Client: The target is a helix-turn-helix transcriptional regulator from Alphaproteobacteria.

Target sequence: MTTTPDTETTADLLRALGHATRLELVRALREGERSVGDIEAATGVSQPGLSQQLAVLRKADLVTTRREAKQVFYRLNTERFAALAKLCGELAAPGGEPPSPPGDLPGGSSAAVFARVG

Starting minibinder: PKNYESDANYKVVEDGRVISTVRIQFKIDKGRPVLILRVEEDSFTFYYRPETDTYVYVDDDKVFMINTVLENGDVIGIDNLGNIFIKTQQ

Here is the predicted structure of the unmutated complex.
Amino acid sequence: MTTTPDTETTADLLRALGHATRLELVRALREGERSVGDIEAATGVSQPGLSQQLAVLRKADLVTTRREAKQVFYRLNTERFAALAKLCGELAAPGGEPPSPPGDLPGGSSAAVFARVG
Amino acid sequence: PKNYESDANYKVVEDGRVISTVRIQFKIDKGRPVLILRVEEDSFTFYYRPETDTYVYVDDDKVFMINTVLENGDVIGIDNLGNIFIKTQQ
């Protein structure tokens, strides 16, 4: 994390997100971790495609996993999403004006974005 | 082929791009050809159906994967999202 992500790494992250099915999976994880079965129930994405799409997100480090007995739970990698949100905020703020963040994510970013964009 | 065993990594190709790697094992289980797809901590067993020359996955009445297997298992087409699997050489 001490090295600046290069353009190609950022493009790979955006490619992983730039698919309708994967966006639905990410949205299903917005409120907390879910087992693979719960994701299937929430999104209607069937196996084995569901596990393949989750693997794409995990390889891009957009989700992380936790194993409990025979179940695997997926959750968003909030640090990675926070980094993407920062990039988007910088691109939306002409002239490099620093944002006025409340400090906490994810709840704090909405307040800062509201103040910045107006 | 249906009567051999192998265990190799495959590139998953979506819209002409490699998006991930999976492990696919061909084996004979109690005389029956099977294909085992291993993705992360999950595994899915496909059973060979001679009448269609396909491997089929069944999950409670749902979800079939029809595979097109070319020469020595080098390409396995079609999951339920239309992805293509290309064997990683060596």
């Amino acid at each position: 994390m001490t090295t600046t992500p290069d353009t190609e790494t950022t493009a790979d992250l955006l490619r992983a997100l730039g698919h309708a099915t994967r966006l639905e999976l990410v949205r299903a994880l917005r409120e907390g971790e879910r087992s693979v079965g719960d994701i299937e129930a929430a999104t209607g994405v069937s196996q084995p495609g569901l596990s393949q799409q989750l693997a794409v997100l995990r390889k891009a480090d957009l989700v992380t996993t936790r194993r409990e007995a025979k179940q695997v739970f997926y959750r968003l990698n909030t640090e990675r999403f926070a980094a993407l949100a920062k990039l988007c905020g910088e691109l939306a703020a002409p002239g490099g004006e620093p944002p006025s963040p409340p400090g906490d994510l994810p709840g704090g970013s909405s307040a800062a974005v509201f103040a910045r964009v107006g | 082929p249906k009567n051999y065993e192998s265990d190799a990594n495959y590139k998953v190709v979506e819209d002409g791009r490699v998006i991930s790697t999976v492990r696919i094992q061909f084996k004979i289980d109690k005389g029956r050809p099977v294909l085992i797809l291993r993705v992360e901590e999950d595994s899915f067993t496909f059973y060979y159906r001679p009448e269609t020359d396909t491997y089929v996955y069944v999950d409670d009445d749902k979800v079939f994967m029809i595979n097109t297997v070319l020469e020595n298992g080098d390409v396995i087409g079609i999951d339920n999202l239309g992805n293509i699997f290309i064997k990683t050489q060596q």

Consultant: Every structure and outcome here is a prediction, untested by experiment.

Client: The first round pairs p.Ile19Val with p.Asn80Asp. The binder's Ile19, on strand 2, rests against target Val56, and its loop residue Asn80 hydrogen-bonds to the backbone of target Ser46 and Gly49. What happens?

Consultant: The pair ranks far higher and becomes the baseline. Val19 keeps the Val56 contact, Asp80 has no stable partner, and binder Glu40 gains a hydrogen bond to target Tyr74. Contacts with target His19 and Gln52 are lost, so the gain has no clear explanation, and neither swap can claim it alone.

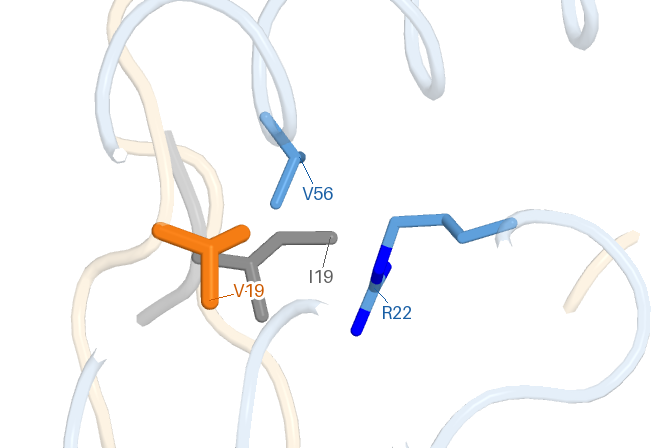
The p.Ile19Val swap near target Arg22 and Val56, with the old side chain gray, the new one orange and target residues blue. Each close-up shows one of several predicted models, with close polar atoms joined by dashes; the text follows the consensus of the predictions, so the two can differ.

Client: What about p.Phe44Tyr? Phe44, on strand 4, lies against target Gln47, Pro48 and Ser51.

Consultant: The calculation strongly disfavors it. Tyr44 keeps those contacts and adds hydrogen bonds to Gln47 and Ser51, but the binder shifts. Accommodating the hydroxyl may disturb the wider fit.

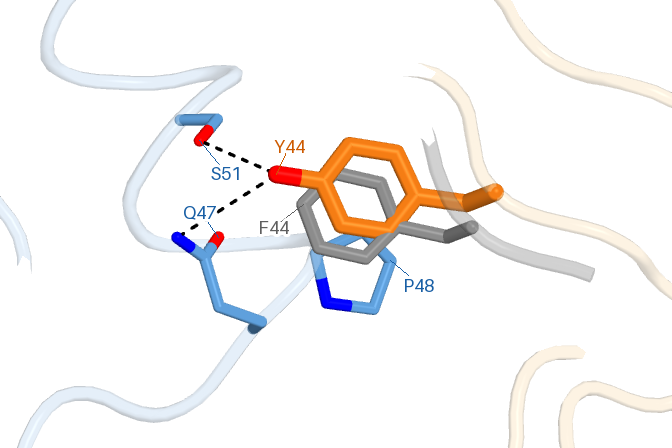
The p.Phe44Tyr swap with target Gln47, Pro48 and Ser51.

Client: And p.Asp79Ser, on strand 7, where the aspartate only grazes target Gln52?

Consultant: It ranks lower. Ser79 makes no lasting contact, and binder Glu40 loses its hydrogen bond to target Tyr74. The effect may be indirect.

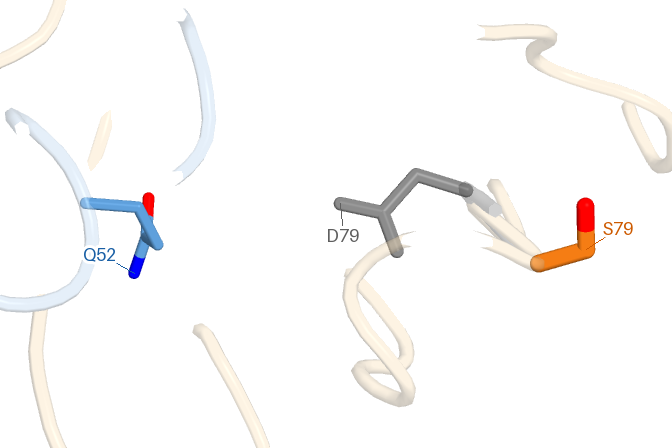
The p.Asp79Ser swap beside target Gln52.

Client: On strand 1, Glu14 forms a salt bridge with target Arg22. How does p.Glu14Leu fare?

Consultant: It is much less likely to bind, by the model, which finds no reliable placement for the binder. Leucine cannot pair with arginine's charge, suggesting that the bridge is an anchor.

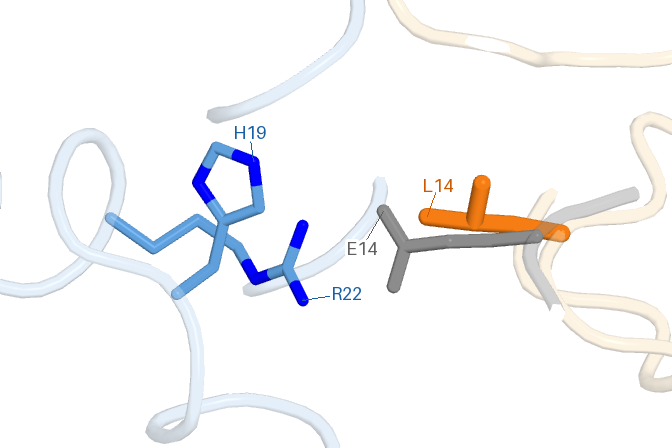
The p.Glu14Leu swap near target His19 and Arg22.

Client: Suppose p.Glu14Ser comes with p.Val19Tyr, changing the partners of target Arg22 and Val56?

Consultant: That is expected to hurt badly, and the docking becomes uncertain. The lost charge, the bulky ring or both could be responsible.

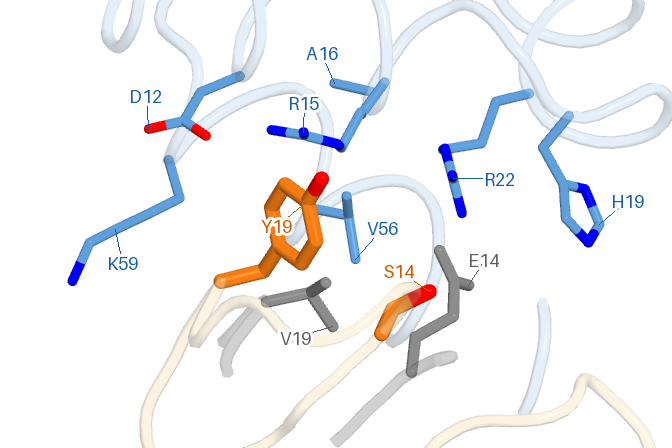
The p.Glu14Ser and p.Val19Tyr swaps among target residues including Arg15, His19, Arg22 and Val56.

Client: The next round combines p.Glu41Asp and p.Phe44Tyr. Loop residue Glu41 bridges to target Arg67 and touches Val72, while Phe44 covers the target's Pro48 patch.

Consultant: It ranks far lower, with no dependable arrangement. Aspartate may be too short for the bridge, but Tyr44 is already costly alone, so Asp41's share is unknown.

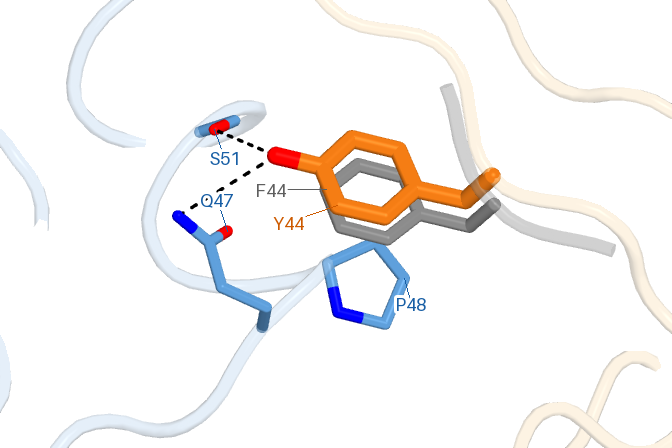
The p.Phe44Tyr swap from this pair, with target Gln47, Pro48 and Ser51.

Client: What does p.Val19His do by itself, at the contact with target Val56?

Consultant: The calculation heavily disfavors it and cannot settle on a complex. A larger, more polar ring probably suits this hydrophobic contact less well than an aliphatic side chain.

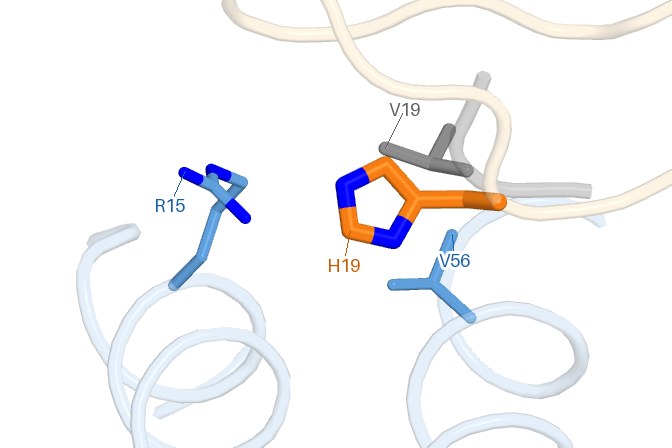
The p.Val19His swap near target Arg15 and Val56.

Client: Consider p.Glu40Tyr with p.Glu41Trp. In this loop, Glu40 pairs with target Arg58 and contacts Ala55 and Tyr74, while Glu41 pairs with target Arg67.

Consultant: Predicted binding is much less likely, and the binder's position is unclear. Both acids give way to large neutral rings, so lost salt bridges and crowding are plausible causes.

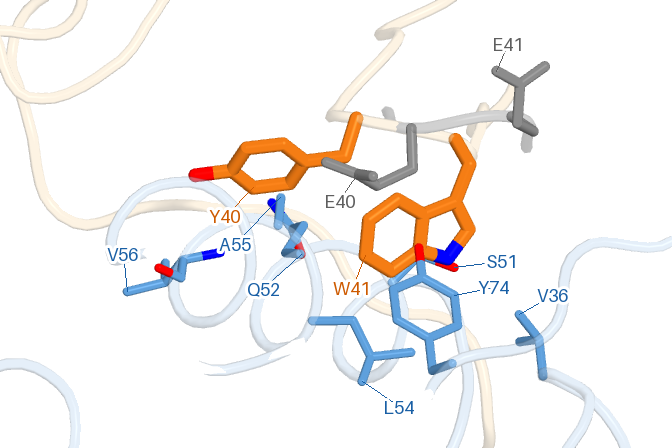
The p.Glu40Tyr and p.Glu41Trp swaps overlaid on the baseline pose, near target Gln52, Ala55 and Tyr74.

Client: How about p.Glu14Tyr plus p.Val39Thr? Glu14 meets target Arg22, and Val39, on strand 3, sits against target Ser51 and Gln52.

Consultant: Together they rank far lower, without a trustworthy pose. Losing Glu14's charge could suffice, which leaves the effect of threonine's hydroxyl unresolved.

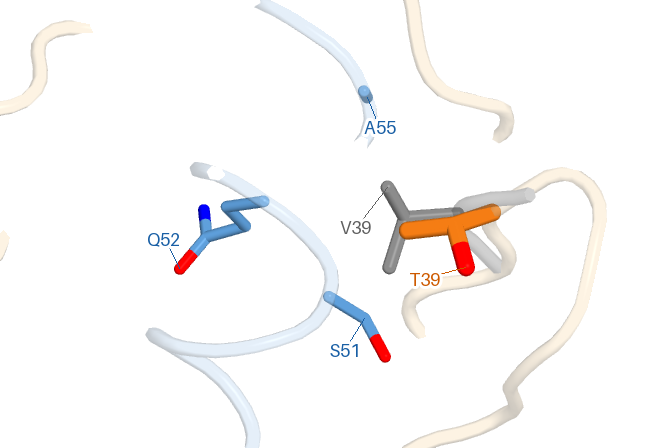
The p.Val39Thr swap overlaid on the baseline pose, with target Ser51, Gln52 and Ala55.

Client: Also on strand 3, Leu37 touches target Pro48. What comes of p.Leu37Ile?

Consultant: It is expected to hurt. Ile37 leaves Pro48 and only brushes target Gln52. Branching nearer the backbone may spoil the packing despite the identical size.

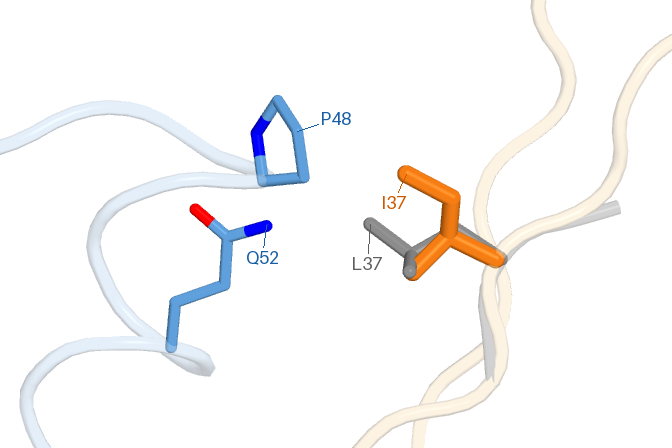
The p.Leu37Ile swap with target Pro48 and Gln52.

Client: Now take p.Phe44Leu and p.Asp60Phe. Phe44 meets target Gln47, Pro48 and Ser51, whereas loop residue Asp60 has no regular target partner.

Consultant: The combination is strongly disfavored, and no convincing complex emerges. Leucine may cover the patch less well than a flat ring, though Phe60 could also contribute.

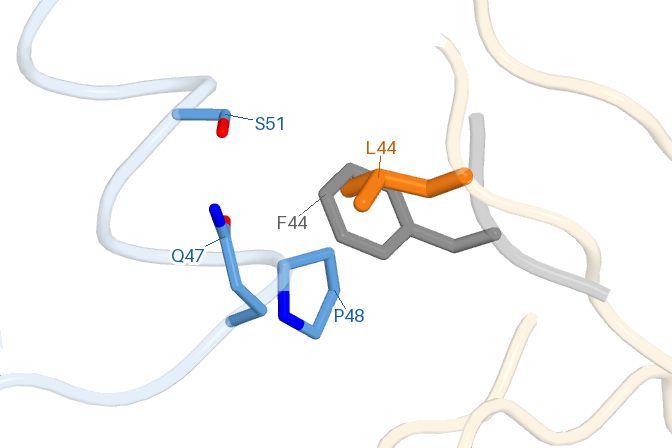
The p.Phe44Leu swap beside target Gln47, Pro48 and Ser51.

Client: And p.Val19Asp with p.Lys62Glu? Val19 contacts target Val56, and Lys62, on strand 6, leans on target Pro48.

Consultant: This round ranks far below the baseline, with the docking unresolved. A charge against Val56 is probably costly, but its effect cannot be separated from the charge reversal at binder position 62.

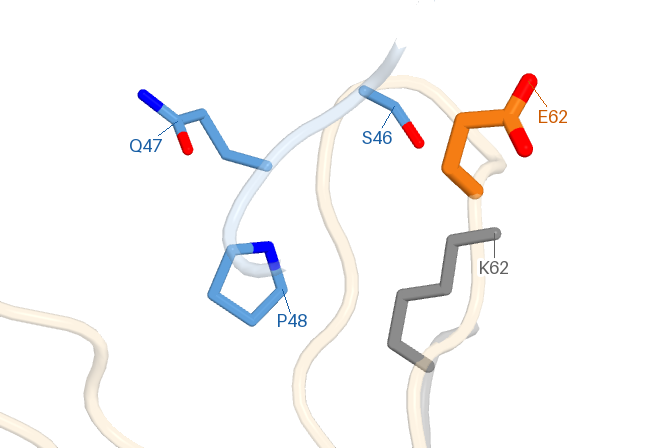
The p.Lys62Glu swap overlaid on the baseline pose, near target Ser46, Gln47 and Pro48.

Client: Lys87, on strand 8, has no consistent contact with the target. How does p.Lys87Tyr fare?

Consultant: The calculation strongly favors it, and it joins the baseline. Tyr87 hydrogen-bonds to target Gln52. The binder's Phe64, Met65 and Leu81 gain contacts with target Ser46, Pro48 and Val45 respectively, although Glu40's bond to target Tyr74 goes. The rigid ring may present its hydroxyl well and help this side of the binder settle.

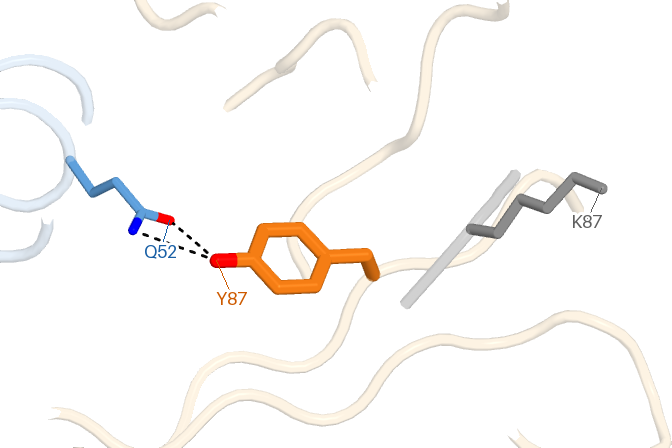
The p.Lys87Tyr swap beside target Gln52, with the old binder overlaid on the new pose.

Client: From there, what about p.Arg17Glu with p.Met65Tyr? Arg17, on strand 2, touches the like-charged target Arg15, and Met65, on strand 6, meets target Pro48.

Consultant: By the model, binding is far less likely, and no placement is reliable. Glutamate should complement Arg15 in principle, but lost arginine packing or crowding by Tyr65 may outweigh that.

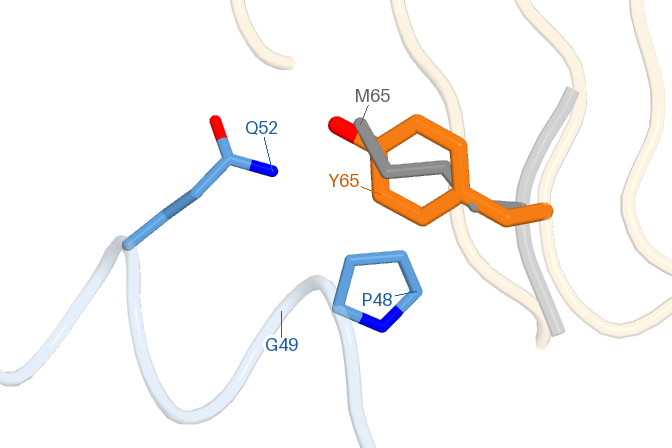
The p.Met65Tyr swap overlaid on the baseline pose, with target Pro48, Gly49 and Gln52.

Client: What if p.Val39Asn accompanies p.Leu81Ile? Val39 lies against target Ser51 and Gln52, and loop residue Leu81 against target Val45.

Consultant: They are expected to hurt greatly, leaving the complex ill-defined. Added polarity at 39 or altered branching at 81 might disrupt the packing.

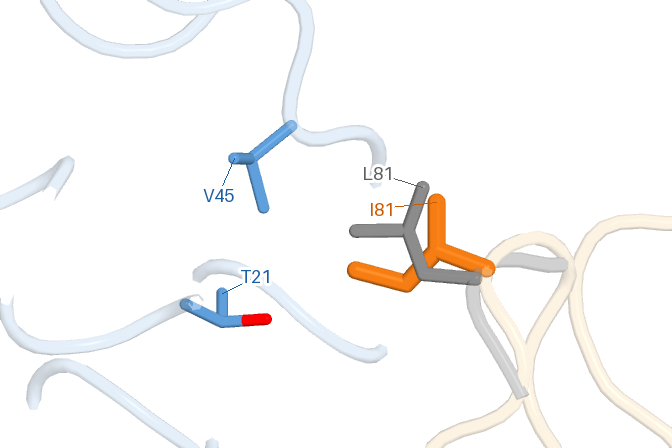
The p.Leu81Ile swap overlaid on the baseline pose, near target Thr21 and Val45.

Client: And p.Phe44Met alone, replacing the ring that meets target Gln47, Pro48 and Ser51?

Consultant: It ranks far lower and yields no credible pose. Alongside the tyrosine and leucine results, this suggests that the patch prefers a flat, wholly nonpolar ring.

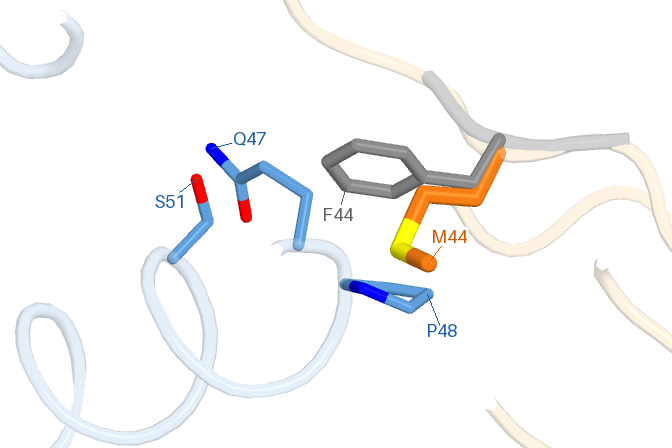
The p.Phe44Met swap overlaid on the baseline pose, with target Gln47, Pro48 and Ser51.

Client: Which design comes out on top?

Consultant: The one carrying p.Ile19Val, p.Asn80Asp and p.Lys87Tyr. It ranks far above the start and has a confidently predicted interface.

Its sequence: PKNYESDANYKVVEDGRVVSTVRIQFKIDKGRPVLILRVEEDSFTFYYRPETDTYVYVDDDKVFMINTVLENGDVIGIDDLGNIFIYTQQ

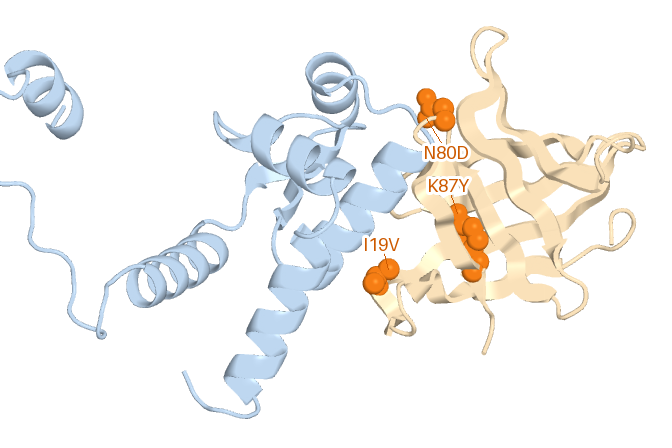
The final complex, with the target pale blue, the binder pale orange and side chains that differ from the start as orange spheres.

Client: So what does this target want from a binder?

Consultant: The predictions favor acids facing its arginines: binder Glu14, Glu40 and Glu41 opposite target Arg22, Arg58 and Arg67, with the clearest evidence for Glu14. They also favor hydrophobic cover over target Pro48, from binder Phe44 along with Phe46, Tyr57 and Met65. Around target Gln52, they prefer binder Tyr87 as a hydrogen-bond partner, with Leu37 and Val39 packed alongside. At target Val56, a compact aliphatic residue such as binder Val19 fits.

They disfavor removing the binder's charge at 14, putting bulky or polar residues at 19, and even conservative swaps at 37 and 44. Binder Asp79 is worth keeping despite its marginal contact. Extra hydrogen bonds appear to help only when the surrounding fit survives.